# Editing an antibody Fv against a Pseudomonas antitoxin

Target, a Pseudomonas antitoxin: MHVLTFSQARADLKQTMDDVCRDHEPAIITRQRGEPVVMLSLEDYNGINETLHLLGSSKNAARLRSSIAQLQAGKAVTKELATNEQSQTK

Starting Fv, numbered sequentially along each chain: VH: QVQLQESGPGLVAPSQSLSITCTVSGFLLVFIAINWVRQPPGKGLEWLGMIPFSGSESYNSALKSRLSISKDNSKSQVFLKMNSLHTDDTARYYCARAKSSSLKYWGQGTTLTVSS VL: DIVLTQSPASLSASVGETVTITCRASGNIDDYLAWYQQKQGKSPQLLVYYAKKLADGVPSRFSGSGSGTQYSLKINSLQPEDFGSYYCQHIGPSYVTFGGGTKLEIK

The predicted pose of the binder on its target:
Amino acid sequence: MHVLTFSQARADLKQTMDDVCRDHEPAIITRQRGEPVVMLSLEDYNGINETLHLLGSSKNAARLRSSIAQLQAGKAVTKELATNEQSQTK
Amino acid sequence: QVQLQESGPGLVAPSQSLSITCTVSGFLLVFIAINWVRQPPGKGLEWLGMIPFSGSESYNSALKSRLSISKDNSKSQVFLKMNSLHTDDTARYYCARAKSSSLKYWGQGTTLTVSS
Amino acid sequence: DIVLTQSPASLSASVGETVTITCRASGNIDDYLAWYQQKQGKSPQLLVYYAKKLADGVPSRFSGSGSGTQYSLKINSLQPEDFGSYYCQHIGPSYVTFGGGTKLEIK
Repeated sequence: MHVLTFSQARADLKQTMDDVCRDHEPAIITRQRGEPVVMLSLEDYNGINETLHLLGSSKNAARLRSSIAQLQAGKAVTKELATNEQSQTK
Repeated sequence: QVQLQESGPGLVAPSQSLSITCTVSGFLLVFIAINWVRQPPGKGLEWLGMIPFSGSESYNSALKSRLSISKDNSKSQVFLKMNSLHTDDTARYYCARAKSSSLKYWGQGTTLTVSS
Repeated sequence: DIVLTQSPASLSASVGETVTITCRASGNIDDYLAWYQQKQGKSPQLLVYYAKKLADGVPSRFSGSGSGTQYSLKINSLQPEDFGSYYCQHIGPSYVTFGGGTKLEIK
């Protein structure tokens, strides 16, 4: 993980962005006043979101399937479409 | 300190498959991208591919159909797999980590010989 | 993808001489060029990155120069430990490419 000051990132913003995209590792930008931020490539961000979405969709699919099975067996069906709940798998 | 180490089978027959392991220590692999590079005896460096910290792998287009890179974050290991080996695949294989748009950290490399 | 053409392929020189190795890119690489030294049987070692910036611990007799598509590595006052192979390298967002290498031998 790359750690940069705000002044370093501001002085060479294009280079900082290019490094994040070419290294494929996140950069942490620190500030003397303010909370630190993370910069990452859009491709790597989409990879994180793809993993989180897949795990959430798998849980929602399993909960939906269970609810349908309960309805078919004559049990009450809860209309719980779960929000995405994540565990990381890659 | 350099914290990448390759390990592999050393000698493999043609048409077989290869798996080489890069072990990462001193850093969390989950935050690290790893590149694979090989060097045939007496020849230059050839990039094989990369696995990002999170996201889709990239491969050398000439070798893409035979390569697969994967990792196990819990074991701090990255795997290079190559199918349908030829004698031309005889080389020293390195894993490397990029920083500042360059491959800054290299393992020692492991030699693969593909021979009958 | 960018192709790097490195020259010369081999070079003989004496201790104390100054040598220059060149690397030409097939397109503008915005100074995202690195130079590596590799001694026989060892891993490549980073010498220069961003075309001109010396890596930590690299002697000041090494220098990188160039811009756009034309880049050079210069070694002033060659020392015995400088003999070996040299590579230029560019890293793109989805690929890495190397020059063909230059073998620097003692005359």

All structures and effects described here are predictions from computation, and none has been checked by experiment.

## 1. Light-chain D30Y and Y32M

Combining light-chain D30Y and Y32M is predicted to be harmless, but no improvement. Tyrosine 30 gives up the salt bridge to target K14, while methionine 32 still lies against target R22 but loses the hydrogen bond and packing with D18. These contacts appear dispensable here. The starting design remains the parent, to be replaced only by a better variant.

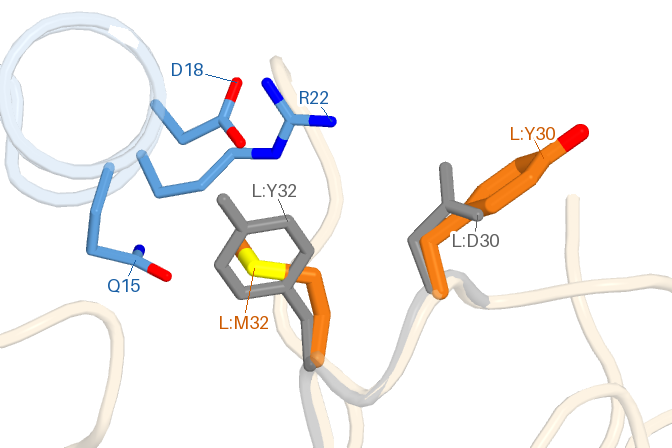
Light-chain Y32M and D30Y, with the old binder overlaid on the new pose: old side chains are gray, new ones orange, and target Q15, D18 and R22 blue. Each close-up shows one of several predicted models, with close polar atoms joined by dashes; the text counts only contacts that most of the models share.

## 2. Heavy-chain F31N, light-chain Y32F

Heavy-chain F31N with light-chain Y32F is predicted to be neutral. Asparagine still touches target M1. Phenylalanine keeps a ring against target D18 and R22 without the hydrogen bond to D18, suggesting that the tyrosine hydroxyl adds little.

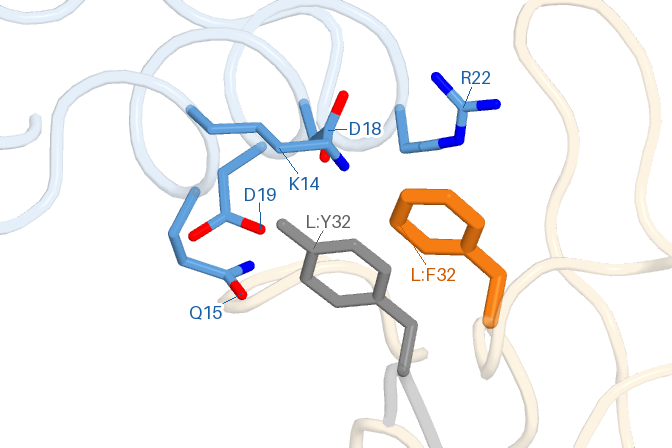
Light-chain Y32F beside target K14, Q15, D18, D19 and R22.

## 3. Heavy-chain G55A and A98M

Together, heavy-chain G55A and A98M are predicted to be harmful. In the parent, G55 only grazes target K90, and A98 rests against target D23. Both edits add bulk and might disturb their loops, but the variant cannot be placed reliably, so the cause is unclear.

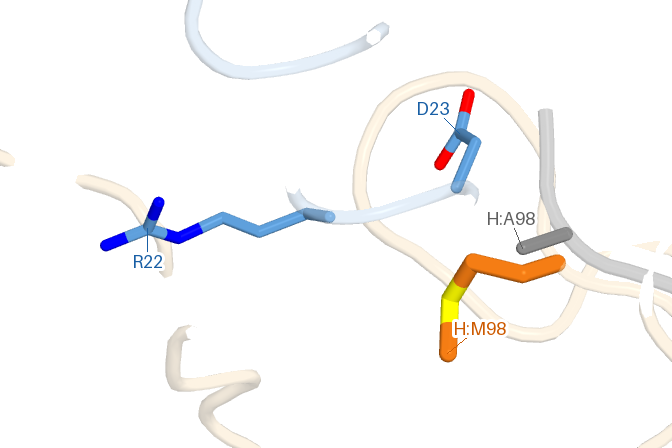
Heavy-chain A98M near target R22 and D23.

## 4. Heavy-chain A33L and S100G

The heavy-chain pair A33L and S100G is predicted to be harmful. The parent's A33 sits against target H24, and its S100 backbone hydrogen-bonds to target D23. Leucine could crowd the histidine and glycine could loosen CDR-H3, though there is no dependable pose to confirm either.

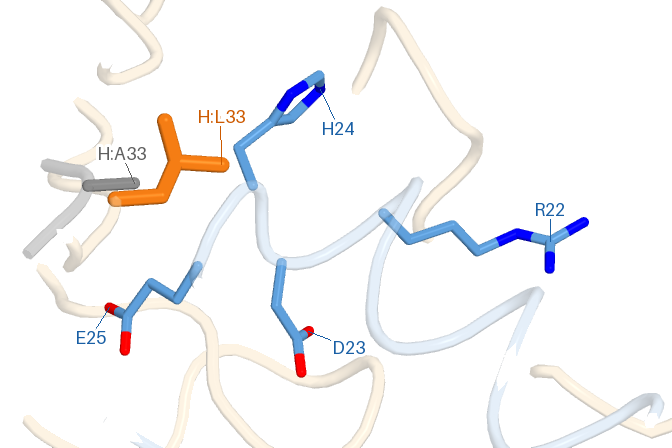
Heavy-chain A33L overlaid on the parent's pose, with target R22, D23, H24 and E25.

## 5. Heavy-chain S100H

On its own, heavy-chain S100H is predicted to be harmless, with no gain. The hydrogen bond to target D23 comes from the backbone and survives, which probably explains why a larger side chain is tolerated.

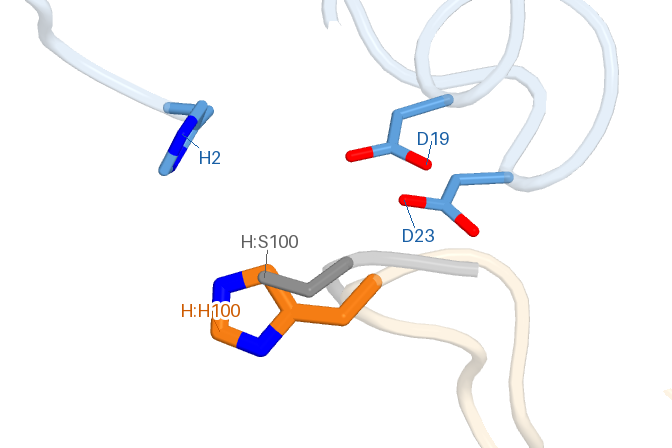
Heavy-chain S100H with target H2, D19 and D23.

## 6. Light-chain G92T

Light-chain G92T is predicted to be helpful, and this variant becomes the parent. Like glycine, threonine only brushes target R22. However, the pose shifts, and neighboring light-chain P93 gains packing against target C21 and R22. The benefit is probably indirect: a β-branched residue restricts the backbone and may hold CDR-L3 in a better-fitting shape.

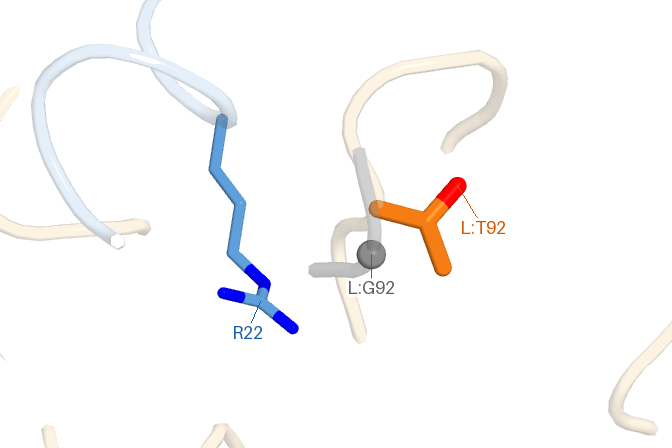
Light-chain G92T next to target R22.

## 7. Heavy-chain F53W and S102Y, light-chain D30G

Heavy-chain F53W and S102Y, joined by light-chain D30G, are predicted to be harmful. In CDR-H2, F53 covers the hydrophobic target residues P26, L40 and I48, along with H24 and D44. Tryptophan keeps the first three but trades the others for E25. The pose moves, and heavy-chain S54 loses a hydrogen bond to target D44. The other edited positions make little contact before or after, so the larger ring is a plausible but unproven cause.

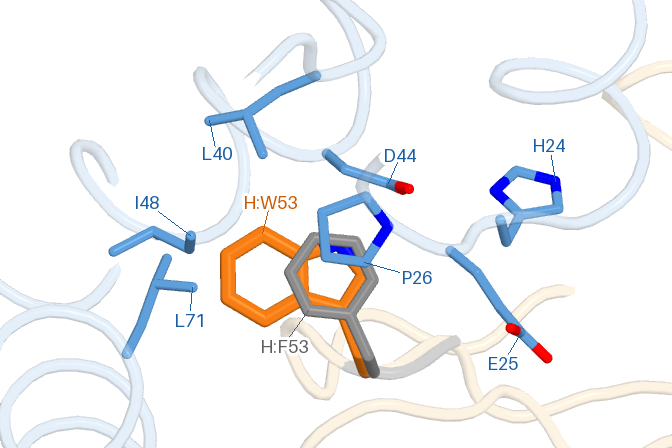
Heavy-chain F53W, with the old binder overlaid on the new pose, among target H24, E25, P26, L40, D44 and I48.

## 8. Heavy-chain F53L and S58H, light-chain D30E

The combination of heavy-chain F53L and S58H with light-chain D30E is predicted to be helpful, and all three are carried forward. In a shifted pose, leucine fits against target P26, D44 and I48. Two previously idle positions engage: histidine 58 hydrogen-bonds to target E43, and glutamate 30, one methylene longer than aspartate, forms salt bridges with target K14 and R22. Heavy-chain S54 exchanges its bond to target D44 for a backbone bond to T51. The new polar contacts may explain the gain, but no edit can be credited alone.

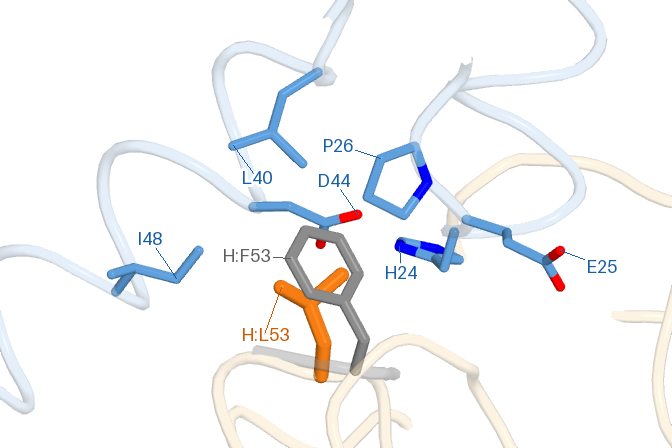
Heavy-chain F53L among target H24, E25, P26, L40, D44 and I48.

## 9. Heavy-chain I32N, light-chain Y32W

Pairing heavy-chain I32N with light-chain Y32W is predicted to be harmful. Asparagine retains contact with target E25. Tryptophan still covers target D18 and R22 but drops the hydrogen bond to D18, and the pose changes, separating light-chain E30 from target K14. Since losing the D18 bond is tolerated in variants 1 and 2, ring size or the heavy-chain edit seems a likelier cause.

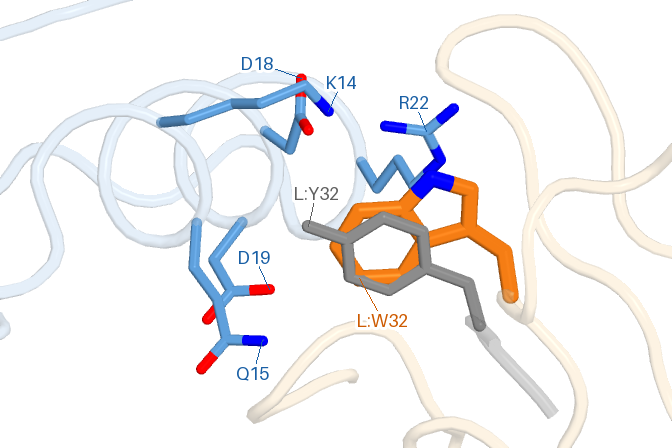
Light-chain Y32W beside target K14, Q15, D18, D19 and R22.

## 10. Heavy-chain A33R

The single edit heavy-chain A33R is predicted to be harmful. Where alanine simply touches target H24, arginine adds hydrogen bonds with H24 and E25. Yet the binder shifts, and heavy-chain P52, L53 and S54 lose their packing against target H24, P26 and G47, respectively. The long side chain appears to win its bonds at the expense of the CDR-H2 fit.

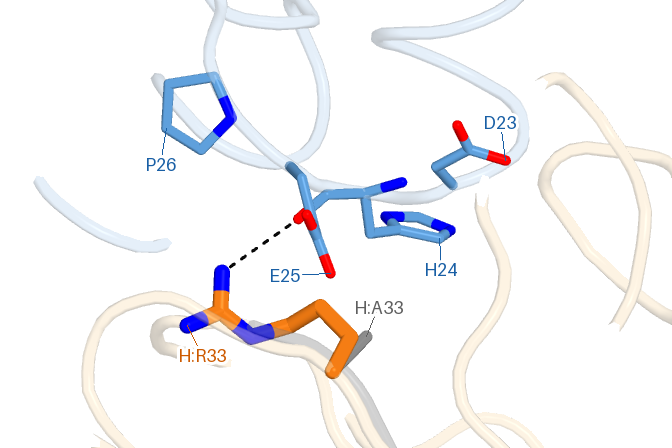
Heavy-chain A33R, with the old binder overlaid on the new pose, near target D23, H24, E25 and P26.

## 11. Heavy-chain S56G

Heavy-chain S56G is predicted to be neutral and is not kept. Serine skims target G47 and glycine skims target E43, so there seems little to gain or lose.

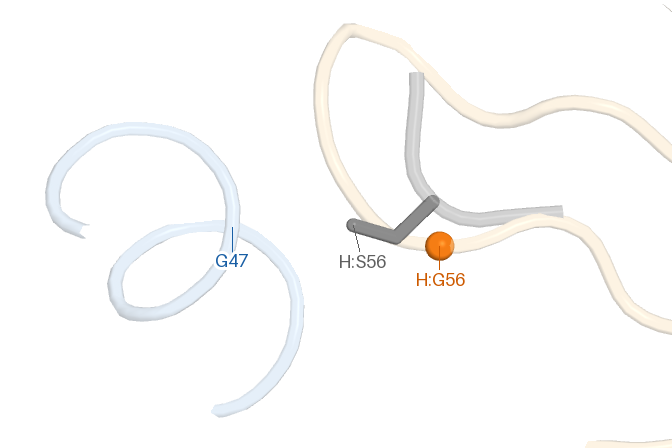
Heavy-chain S56G near target G47.

## 12. Heavy-chain I32T and S100H

Made together, heavy-chain I32T and S100H are predicted to be helpful, and both enter the parent. Threonine replaces packing against target E25 with glancing contact at H24 and E25, while histidine preserves the backbone bond to target D23. These contacts do not explain the gain. S100H alone is neutral in variant 5, which hints at a role for threonine, although that parent differs.

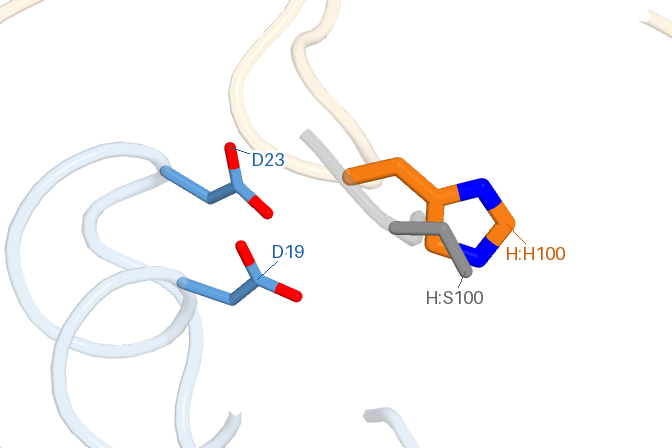
Heavy-chain S100H with target D19 and D23.

## 13. Heavy-chain H58S and H100R, light-chain I91K

Heavy-chain H58S and H100R with light-chain I91K are predicted to be severely harmful. Serine loses the hydrogen bond to target E43, while arginine keeps the backbone bond to target D23. Lysine hydrogen-bonds to target R22 but lacks isoleucine's packing against it, and light-chain E30 loses both salt bridges. A positive charge beside that target arginine may be unfavorable, though its cost cannot be separated from the other edits.

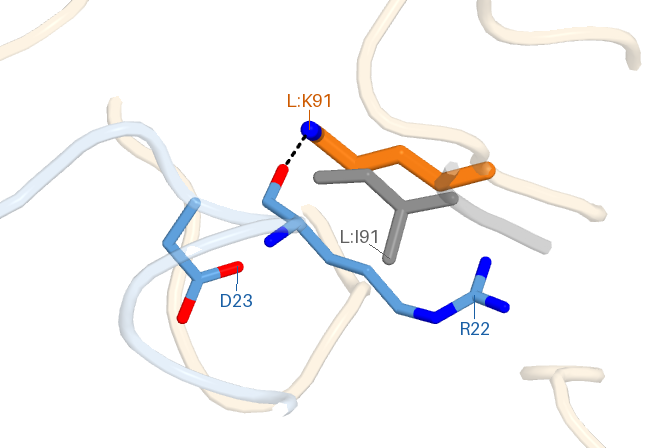
Light-chain I91K beside target R22 and D23.

## 14. Heavy-chain S101N, light-chain Y32Q and P93N

A variant carrying heavy-chain S101N and light-chain Y32Q and P93N is predicted to be very harmful. Asparagine 101 reproduces serine's contacts. Glutamine 32 leaves target D18 to bond with Q15, and asparagine 93 bonds to target E43 but loses proline's packing against C21 and R22. The salt bridge from light-chain E30 to target R22 also breaks. Flexible polar groups seem a poor substitute for the two rings around this arginine.

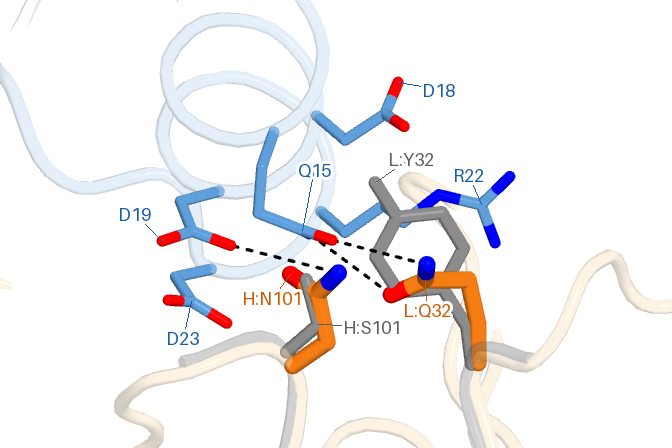
Heavy-chain S101N and light-chain Y32Q, with the old binder overlaid on the new pose, near target Q15, D18, D19, R22 and D23.

## 15. Heavy-chain S101R

By itself, heavy-chain S101R is predicted to be harmful. Arginine turns serine's hydrogen bond with target D19 into a salt bridge and also reaches Q15 and D18. Meanwhile, light-chain E30 escapes the like charge of target D18 but loses its bridges to K14 and R22. Although arginine complements the acidic helix, its size or charge probably upsets the neighboring network.

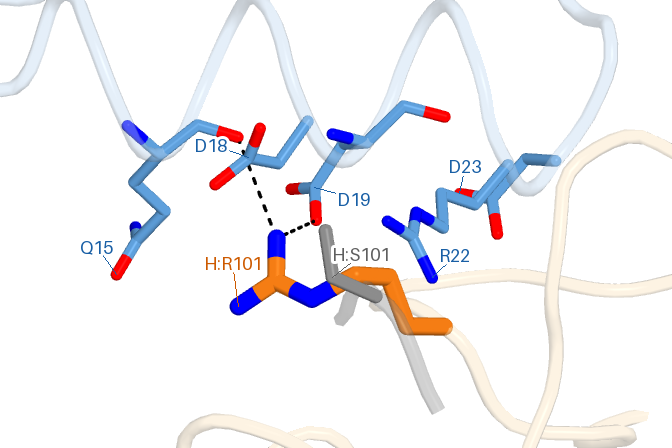
Heavy-chain S101R among target Q15, D18, D19, R22 and D23.

## 16. Heavy-chain A98G and S101A, light-chain Y50R

Introducing heavy-chain A98G and S101A with light-chain Y50R is predicted to be harmful. Glycine gives up the packing against target D23. The other edits remove two hydroxyls that hydrogen-bond to target D19, the tyrosine's also to Q15, and the new arginine merely rests against Q15. Light-chain E30 loses both salt bridges. Depriving the target's carboxylate of its donors may account for part of the cost.

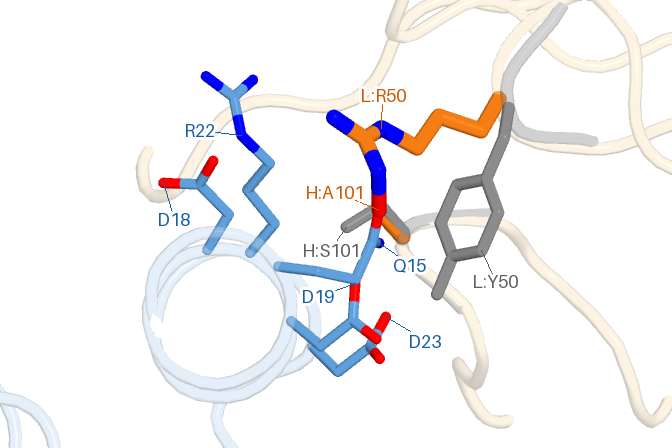
Heavy-chain S101A and light-chain Y50R with target Q15, D18, D19, R22 and D23.

## 17. Heavy-chain L53V and H100S

Heavy-chain L53V plus H100S is predicted to be harmful. Leucine spans target P26, L40, D44 and I48, whereas valine, in a shifted pose, scarcely reaches H24 and P26. Serine retains the backbone bond to target D23. Valine is probably too short for the hydrophobic patch, though losing histidine may contribute.

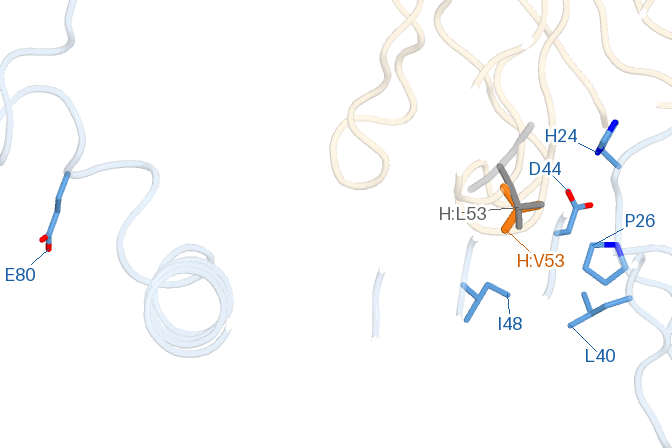
Heavy-chain L53V with target H24, P26, L40, D44 and I48.

## 18. Heavy-chain A98W and S101G, light-chain Y50I

As a set, heavy-chain A98W and S101G and light-chain Y50I are predicted to be strongly harmful. No reliable pose emerges, so any explanation rests on the parent: tryptophan may not fit where alanine meets target D23, and the other edits remove both hydroxyls bonded to target D19.

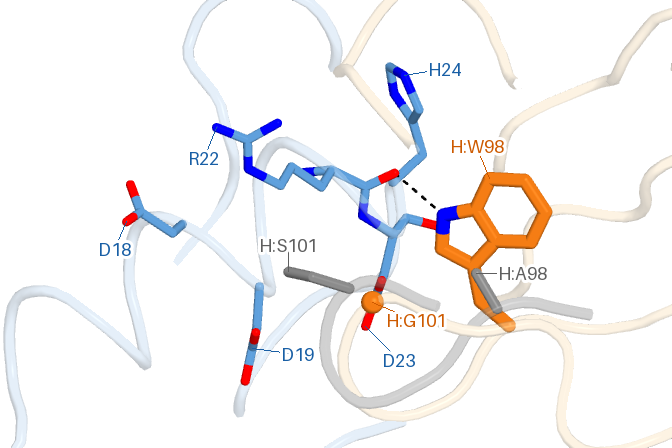
Heavy-chain S101G and A98W near target D18, D19, R22, D23 and H24.

## The final design

The best design is variant 12: VH: QVQLQESGPGLVAPSQSLSITCTVSGFLLVFTAINWVRQPPGKGLEWLGMIPLSGSEHYNSALKSRLSISKDNSKSQVFLKMNSLHTDDTARYYCARAKHSSLKYWGQGTTLTVSS VL: DIVLTQSPASLSASVGETVTITCRASGNIEDYLAWYQQKQGKSPQLLVYYAKKLADGVPSRFSGSGSGTQYSLKINSLQPEDFGSYYCQHITPSYVTFGGGTKLEIK

It carries heavy-chain I32T, F53L, S58H and S100H and light-chain D30E and G92T. It is predicted to be far better than the starting Fv, with moderate confidence in its modelled interface.

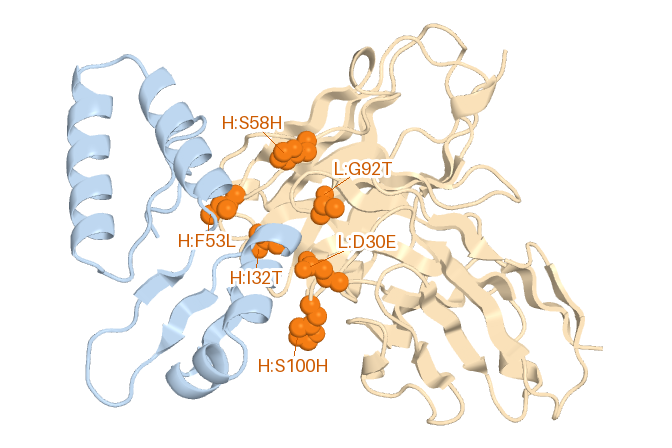
The final complex, with the target pale blue, the binder pale orange and side chains that differ from the start as orange spheres.

## What this target wants from a binder

Along the target's charged helix from K14 to D23, the predictions favor enclosing R22 with light-chain Y32, I91 and P93, supported by threonine at 92. Light-chain E30 pairs with target K14 and R22, and the hydroxyls of heavy-chain S101 and light-chain Y50 serve target D19. Heavy-chain position 100 bonds through its backbone and accepts serine or histidine.

Against target D23 and H24, the models prefer small alanines at heavy-chain 98 and 33. The target patch of P26, L40 and I48 suits leucine or phenylalanine at heavy-chain 53, and histidine at heavy-chain 58 can reach target E43.

The predictions disfavor arginine at heavy-chain 33 or 101, where new bonds displace existing contacts. Less certainly, because the edits come in groups, they argue against bulk at heavy-chain 98, tryptophan or valine at heavy-chain 53, and polar replacements at light-chain 91 and 93.